# Designing an antibody against integration host factor subunit beta

The target is integration host factor subunit beta from Cytophagia, part of a bacterial DNA-bending protein.

Target sequence: MTKKQLIYRVSKKTGITYKDTELVIEAFLQELVDQWRARVRVAIRGFGTFSWKKQAAKKGRDINRGKTVPIPARMKPVFKPSKQLHS

The binder is an antibody Fv, numbered sequentially along each chain.

Starting design: VH: EVQLVESGGGLIQPGGSLRLSCVVSGFTINRYLMSWIRQAPGKGLEWVSVIGRGGSTEYADSVKGRFTISRDSSQNTLYLQMNSLRAEDTAVYYCARYILGFDAWGQGTLVTVSS VL: DIQMTQSPSPLSASVGDRVTITCQASQDMIMFVNWYQQKPGKAPKLLIHDNSKLNAGVPSRFSGSGSGTDFTFTISSLQPEDIATYYCQQSDRDTYTFGGGTKVEIK

Co-folded model of the target and the binder:
């Protein structure tokens, strides 16, 4: 299911036109991305939490050279689904 | 029980104006996408116009600039104002609700545009 | 402008036959196709929504399938009460397009 198909379903279920629904949903998604990139924890009850997790340094493989290379510690964006979705 | 009842059809000369009404019971029209759909005698279905929650509208190209969809939420009534009528506008006009399809329809009202 | 081309039209079949109606979109469709039945002198009735979902109270002999530009409506065993004209319909954002219709008749 694509983003456009989701917007369509939300539009028809709410009685709001597709063009107005698209405007609001795209603005919501953009705001979510902006806050997430700014390291703001975003929690949506019943859906999940958008945050960051520290990933420790590790070793990787250089496929072109067949060697092990170091991968430095970094922050990774993570999404944790709400436990309510498991039912 | 969901019911939609169209009225206001009749015989009109080309260039004339006519206003159709659709009185709805069993649901509140201002919470749904509401449409007019027409069917010329012996022909297929043609979508005409939609109005959404908040008042946004769209029109088929064949009627844009001549027809206006509107509603009165206090009377739970949908309208179609038809101006500059042409012979090709002759049809049975249905009002319908759209959720995941046109799931509720009226019985239709006949508009005949003839000199 | 998205056009929906329906075939065959008309269609004659016997009671008990499997009837297949196709609908082809002029552009790649990412939305959904709905199917309607219209009997003479009556308003259309929604049978199938979202390509394949039966509307409430619709007999299981009716089915729909398809994706992209090609959509199919099937009556697995034609009954006398299924004599009607059948329409496909799609919406492109806030506009709506019906196919030309397929009149199903008994031989």
């Amino acid at each position: 299911m694509t983003k456009k198909q989701l917007i369509y379903r939300v539009s028809k279920k709410t009685g709001i036109t597709y063009k107005d629904t698209e405007l609001v949903i795209e603005a919501f998604l953009q705001e979510l991305v902006d806050q997430w990139r700014a390291r703001v924890r975003v929690a949506i009850r019943g859906f999940g939490t958008f945050s960051w997790k520290k990933q420790a340094a590790k070793k990787g493989r250089d496929i072109n050279r067949g060697k092990t290379v170091p991968i430095p510690a970094r922050m990774k964006p993570v999404f944790k689904p709400s436990k309510q979705l498991h039912s | 029980e969901v019911q939609l009842v169209e009225s206001g059809g009749g015989l009109i000369q080309p260039g004339g104006s006519l206003r159709l009404s659709c009185v709805v019971s069993g649901f509140t029209i201002n919470r749904y996408l509401m449409s007019w759909i027409r069917q010329a005698p012996g022909k297929g279905l043609e979508w005409v116009s939609v109005i959404g929650r908040g008042g946004s509208t769209e029109y088929a190209d064949s009627v844009k600039g001549r027809f206006t969809i509107s509603r009165d939420s206090s009377q739970n009534t949908l309208y179609l104002q038809m101006n500059s009528l042409r012979a090709e506008d002759t049809a049975v006009y249905y009002c319908a609700r759209y959720i995941l399809g046109f799931d509720a329809w009226g019985q239709g009202t006949l508009v005949t545009v003839s000199s | 402008d998205i056009q929906m081309t329906q075939s065959p039209s008309p269609l004659s079949a016997s009671v008990g036959d499997r009837v297949t109606i196709t609908c082809q979109a002029s552009q790649d469709m990412i939305m959904f196709v709905n199917w309607y039945q219209q009997k003479p002198g009556k308003a259309p009735k929604l049978l199938i929504h979202d390509n394949s979902k039966l509307n409430a109270g619709v007999p299981s002999r009716f089915s729909g399938s398809g994706s992209g530009t090609d959509f199919t409506f099937t009556i697995s065993s034609l009954q006398p009460e299924d004599i009607a004209t059948y329409y496909c319909q799609q919406s492109d954002r806030d506009t709506y397009t019906f196919g030309g219709g397929t009149k199903v008749e008994i031989k």

The site spans a helical stretch of the target from K4 to T14, a loop from G15 to T17, and a second helix beginning at Y18. All structures and binding changes here are computed predictions, not laboratory observations. Each variant is compared with the parent, the best design up to that point.

## 1. Light-chain 32

Light-chain F32 rests against the target's Q5, Y8 and R9. What happens with F to Y at position 32?

Predicted affinity is essentially unchanged, and the parent stays. Tyrosine keeps Y8 and hydrogen-bonds to R9 but loses Q5, apparently an even trade.

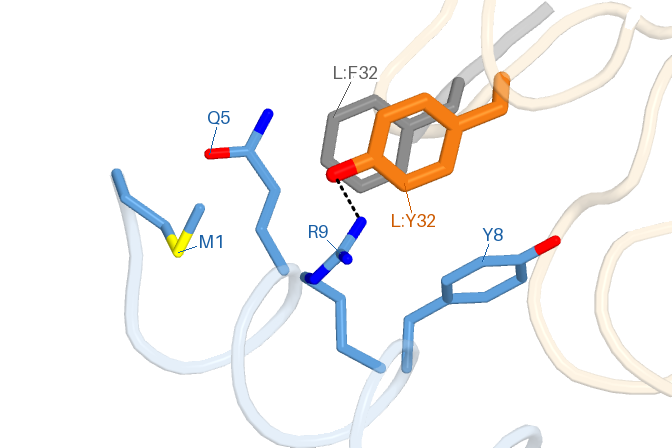
Light-chain F to Y at position 32 beside target Q5, Y8 and R9, with the old side chain gray, the new one orange and target residues blue. In every panel, a dashed line is a polar contact in that particular model; the discussion ignores those that don't recur across predictions.

## 2. Light-chain 94

Light-chain D94 touches target T17 and Y18 and hydrogen-bonds to the backbone of Y18 and K19. What does D to Q at position 94 do?

Predicted affinity decreases sharply, so the parent remains. The variant cannot be placed reliably on the target. Aspartate's short, negative side chain probably suits the exposed backbone NH groups at the start of a helix better than longer, neutral glutamine.

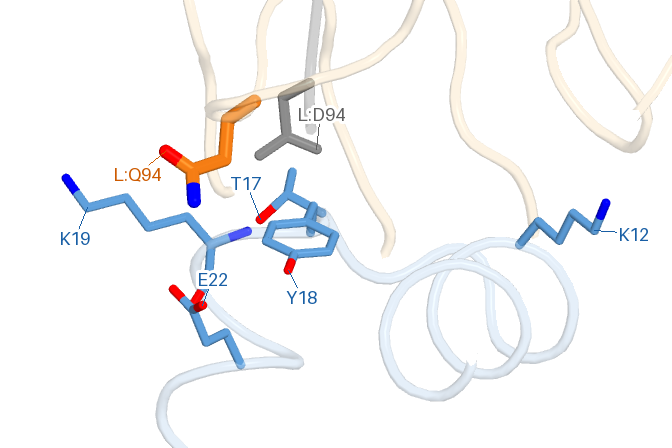
Light-chain D to Q at position 94, with target T17, Y18 and K19.

## 3. Heavy-chain 52 and 58

Heavy-chain G52 grazes target G15 and T17, while E58 forms a salt bridge with K19. How do G to S at position 52 and E to D at position 58 fare?

The variant ranks level with the parent and is not kept. Serine adds little, and the shorter aspartate misses K19. Gains elsewhere, including a salt bridge from light-chain D94 to target K12, may compensate.

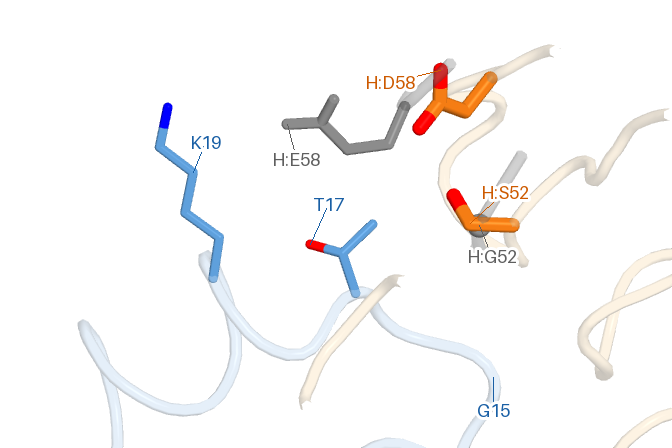
Heavy-chain G to S at position 52 and E to D at position 58, with target G15, T17 and K19.

## 4. Heavy-chain 32 and light-chain 94

Heavy-chain Y32 only brushes target G15; light-chain D94 holds the backbone of Y18 and K19. What follows from heavy-chain Y to S at position 32 with light-chain D to Q at position 94?

The predicted effect is negative, and the parent stands. Again the binding geometry is uncertain. Glutamine was damaging alone, so it could explain the decline.

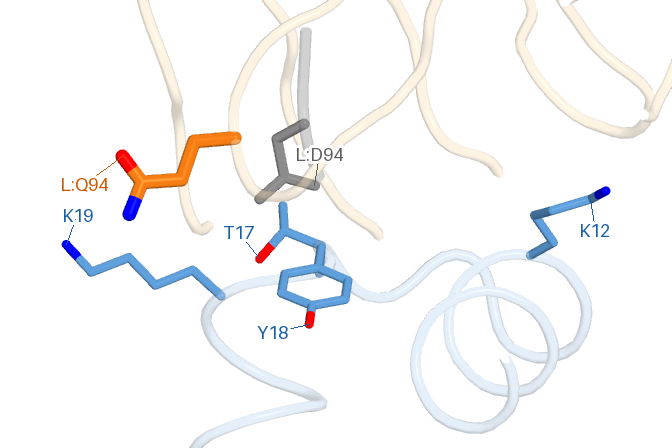
Light-chain D to Q at position 94, with target K12, T17, Y18 and K19.

## 5. Heavy-chain 57 and light-chain 96

The backbone of heavy-chain T57 hydrogen-bonds to target K19, and light-chain Y96 bonds to K12. What about T to E at position 57 with Y to M at position 96?

This variant ranks lower and is dropped. Neither new residue keeps a stable contact. Methionine lacks tyrosine's hydroxyl, but either lost bond could be responsible.

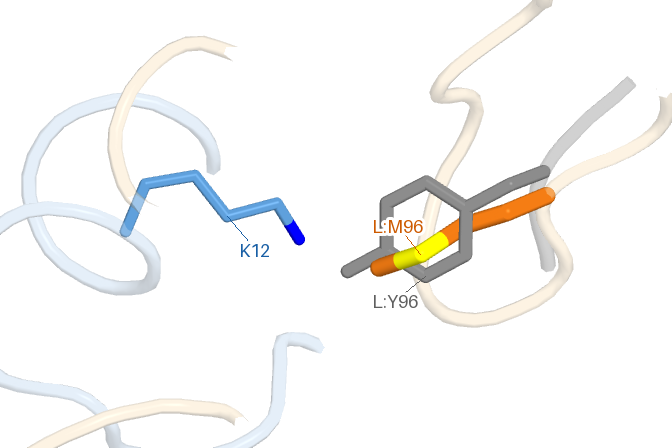
Light-chain Y to M at position 96, with target K12.

## 6. Heavy-chain 33 and light-chain 30

Heavy-chain L33 lies against target K12, G15 and T17. Light-chain I30 touches K4, and its backbone bonds to Q5. Where do L to I at position 33 and I to Y at position 30 lead?

The predicted effect is neutral, leaving the parent in place. Isoleucine loses K12, and tyrosine hardly reaches the target. New contacts from heavy-chain Y98 and L100 to target Y8 may offset this.

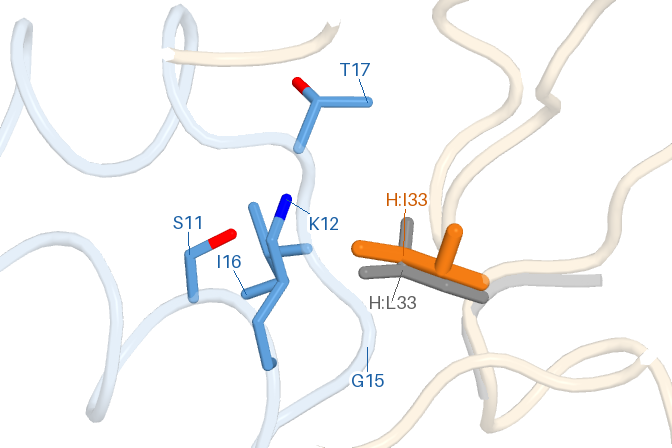
Heavy-chain L to I at position 33, with target K12, G15 and T17.

## 7. Heavy-chain 57 and light-chain 93

Heavy-chain T57 bonds to target K19. Light-chain R93 touches Y18, bonds through its backbone to K12, and sits near the similarly positive K4. How do T to W at position 57 and R to V at position 93 compare?

Predicted affinity decreases, and the parent is retained. Valine keeps the K12 and Y18 contacts without the repulsion, but tryptophan loses the K19 bond. That loss is a plausible cause, though untested alone.

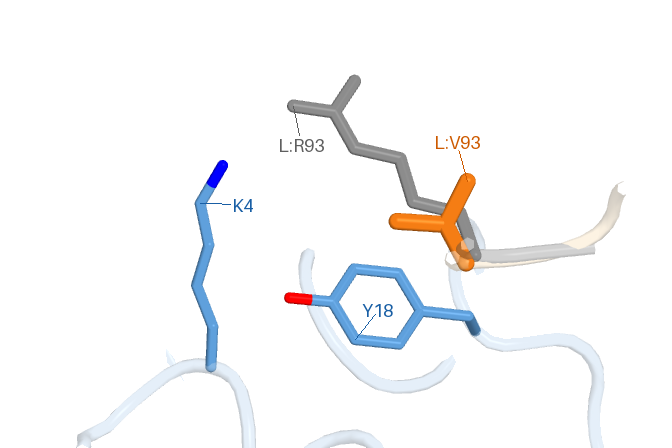
Light-chain R to V at position 93, with target K4 and Y18.

## 8. Heavy-chain 33 and light-chain 91

Heavy-chain L33 covers target K12, G15 and T17, and light-chain S91 meets Y8. What comes of L to E at position 33 with S to K at position 91?

The variant ranks lower and is set aside. Both new side chains make only glancing contact, and heavy-chain Y98 loses target Y8 and K12. Two salt bridges appear elsewhere, but seemingly cannot repay the lost packing.

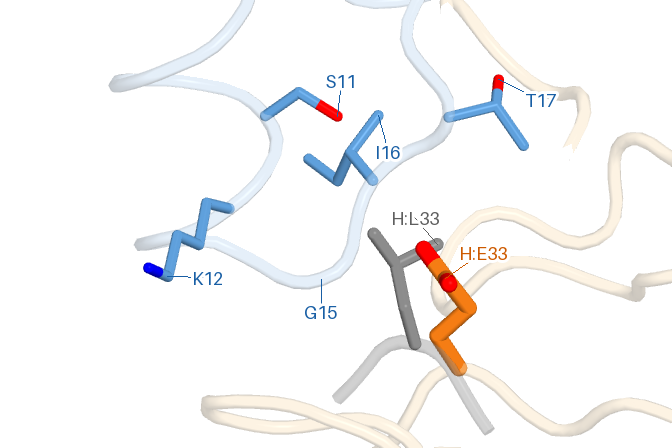
Heavy-chain L to E at position 33, with target K12, G15 and T17.

## 9. Heavy-chain 54 and 100

Heavy-chain G54 has no lasting contact, and L100 skims target R9 and K12. What is the effect of G to L at position 54 and L to F at position 100?

Predicted affinity increases, and this variant becomes the parent. Leucine meets target I16, while phenylalanine spreads across Y8, R9, K12 and K13. Both probably bury more nonpolar surface, since arginine and lysine have long hydrocarbon stems. Their separate shares are unknown.

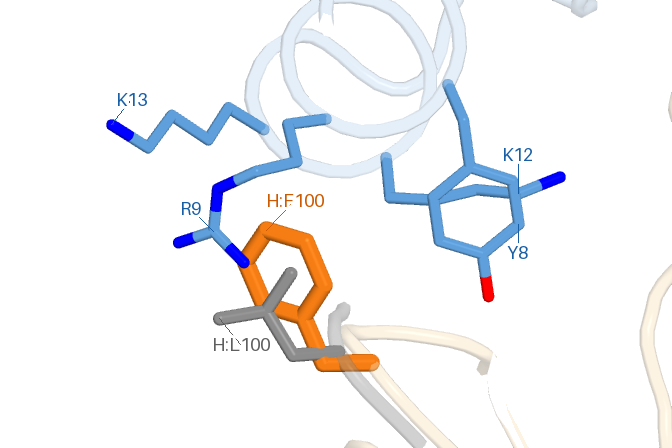
Heavy-chain L to F at position 100, with target Y8, R9, K12 and K13.

## 10. Heavy-chain 99 and light-chain 30

Heavy-chain I99 makes no consistent contact, while light-chain I30 engages target K4 and Q5. What do I to R at position 99 and I to G at position 30 bring?

The predicted effect is positive, and both replacements are carried forward. Arginine only grazes target K12, and glycine Q5, so direct contacts do not explain it. The loops may settle differently: light-chain M29 gains a backbone bond to target K4, and light-chain F32 regains Q5.

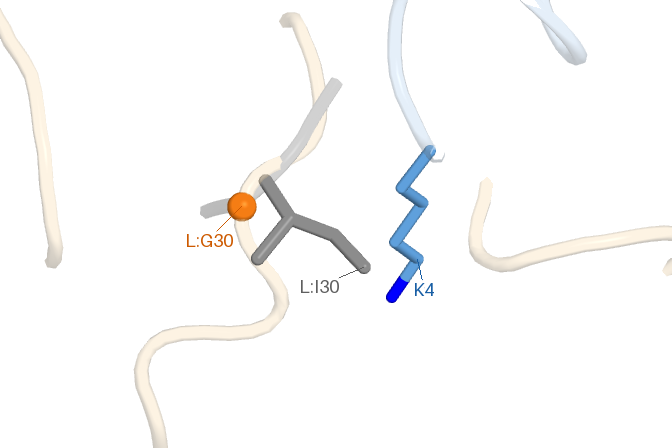
Light-chain I to G at position 30, with target K4.

## 11. Light-chain 32 and 53

Light-chain F32 now touches target Q5 and Y8, and K53 lies near the positive R9. How does the design respond to F to Y at position 32 with K to R at position 53?

Predicted affinity holds steady, as does the parent. Tyrosine keeps the same partners and arginine finds none. Either aromatic ring seems adequate at position 32.

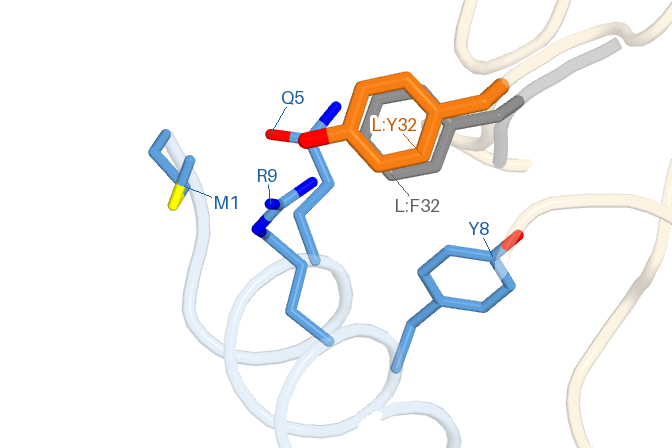
Light-chain F to Y at position 32, with target Q5, Y8 and R9.

## 12. Heavy-chain 98 and light-chain 94

Heavy-chain Y98 touches and hydrogen-bonds to target Y8; light-chain D94 bonds to the backbone of Y18 and K19. What results from Y to W at position 98 with D to Y at position 94?

The variant ranks far lower and is discarded. The antibody shifts, and heavy-chain T57 and E58 release target K19. Tryptophan engages K12, while the new tyrosine touches Y18 without aspartate's backbone bonds. Their loss is a likely cause, though tryptophan may contribute.

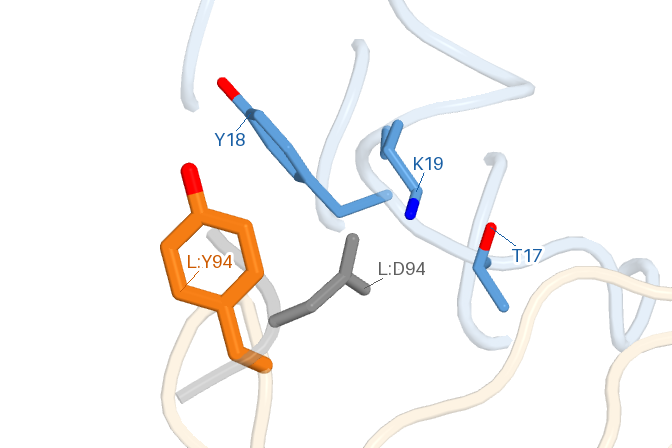
Light-chain D to Y at position 94, with target T17, Y18 and K19.

## 13. Heavy-chain 98

Heavy-chain Y98 still leans on target Y8 and hydrogen-bonds to it. What about Y to I at position 98 alone?

This variant ranks higher and becomes the parent. Isoleucine sits against target K12, and light-chain F32 recovers R9. A smaller, nonpolar side chain may fit well enough here to outweigh the lost hydrogen bond.

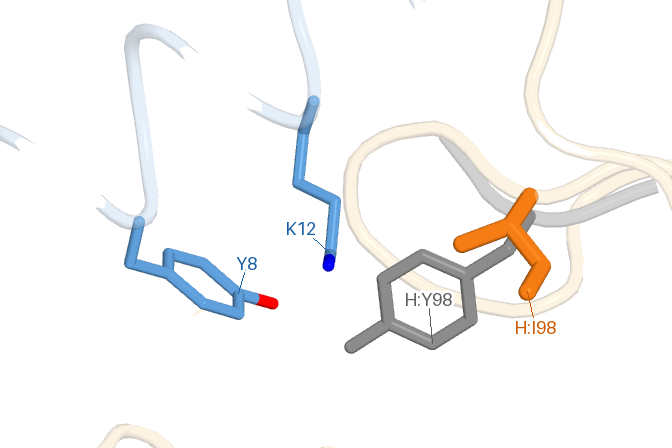
Heavy-chain Y to I at position 98, with target Y8 and K12.

## 14. Light-chain 32 and 94

Light-chain F32 spans target Q5, Y8 and R9, and D94 grips the start of the second helix. How do F to N at position 32 and D to Y at position 94 perform?

The predicted effect is strongly negative, and the parent is kept. Asparagine retains only Y8, and tyrosine touches K19 without backbone bonds. Heavy-chain L33 and I98 also lose target K12. Both replacements probably cost something.

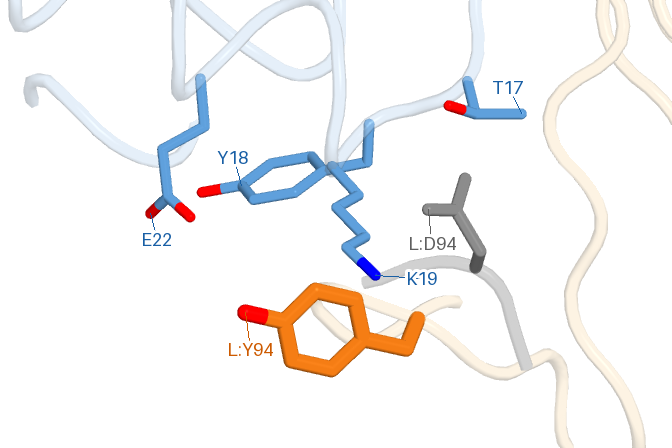
Light-chain D to Y at position 94, with target T17, Y18 and K19.

## 15. Heavy-chain 52 and 99

Heavy-chain G52 lightly touches target G15 and T17, as R99 does K12 and K13. What happens with G to F at position 52 and R to Y at position 99?

Predicted affinity decreases, so neither replacement is adopted. Phenylalanine contacts T17 and tyrosine K12 and K13, but heavy-chain L33 loses K12 and T17, and heavy-chain R53 loses I16. The rings may displace better-fitting neighbors.

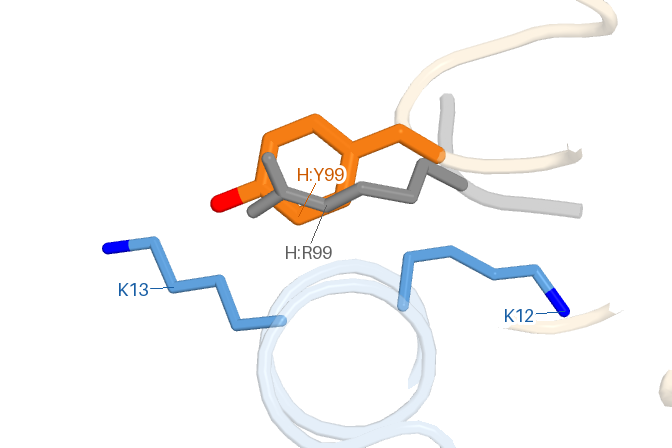
Heavy-chain R to Y at position 99, with target K12 and K13.

## The final design

Variant 13 is the best overall, with a confidently modelled interface and far higher predicted affinity than the start. It carries heavy-chain L54, I98, R99 and F100, and light-chain G30.

Final design: VH: EVQLVESGGGLIQPGGSLRLSCVVSGFTINRYLMSWIRQAPGKGLEWVSVIGRLGSTEYADSVKGRFTISRDSSQNTLYLQMNSLRAEDTAVYYCARIRFGFDAWGQGTLVTVSS VL: DIQMTQSPSPLSASVGDRVTITCQASQDMGMFVNWYQQKPGKAPKLLIHDNSKLNAGVPSRFSGSGSGTDFTFTISSLQPEDIATYYCQQSDRDTYTFGGGTKVEIK

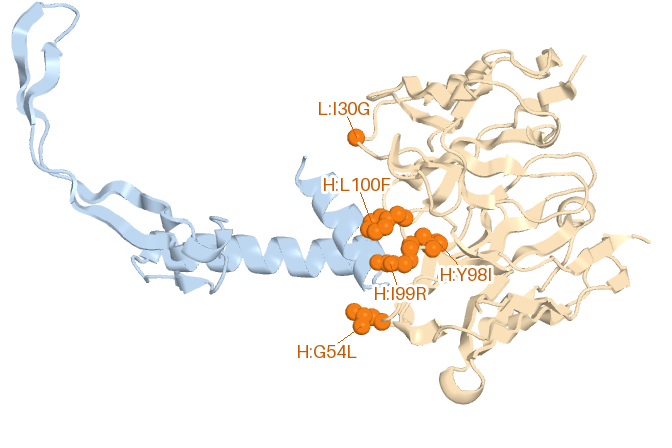
The final complex, with the target pale blue, the binder pale orange and side chains that differ from the start as orange spheres.

## What does this target want?

The predictions favor aspartate at light-chain 94, bonding to the backbone of target Y18 and K19. Every variant with glutamine or tyrosine there ranks lower.

They also favor nonpolar packing on the first helix, despite its positive charge: an aromatic ring at light-chain 32 against target Q5, Y8 and R9, and isoleucine at heavy-chain 98 against K12. With support only from paired replacements, they favor phenylalanine at heavy-chain 100, leucines at heavy-chain 33 and 54 over the target's loop, and heavy-chain R99 with light-chain G30. Polar contacts from light-chain D50 to target R9 and light-chain Y96 to K12 complete the modelled interface.

Paired replacements also suggest avoiding charges at heavy-chain 33 and light-chain 91, larger residues at heavy-chain 57, and rings at heavy-chain 52 and 99, where new contacts come at the expense of existing ones.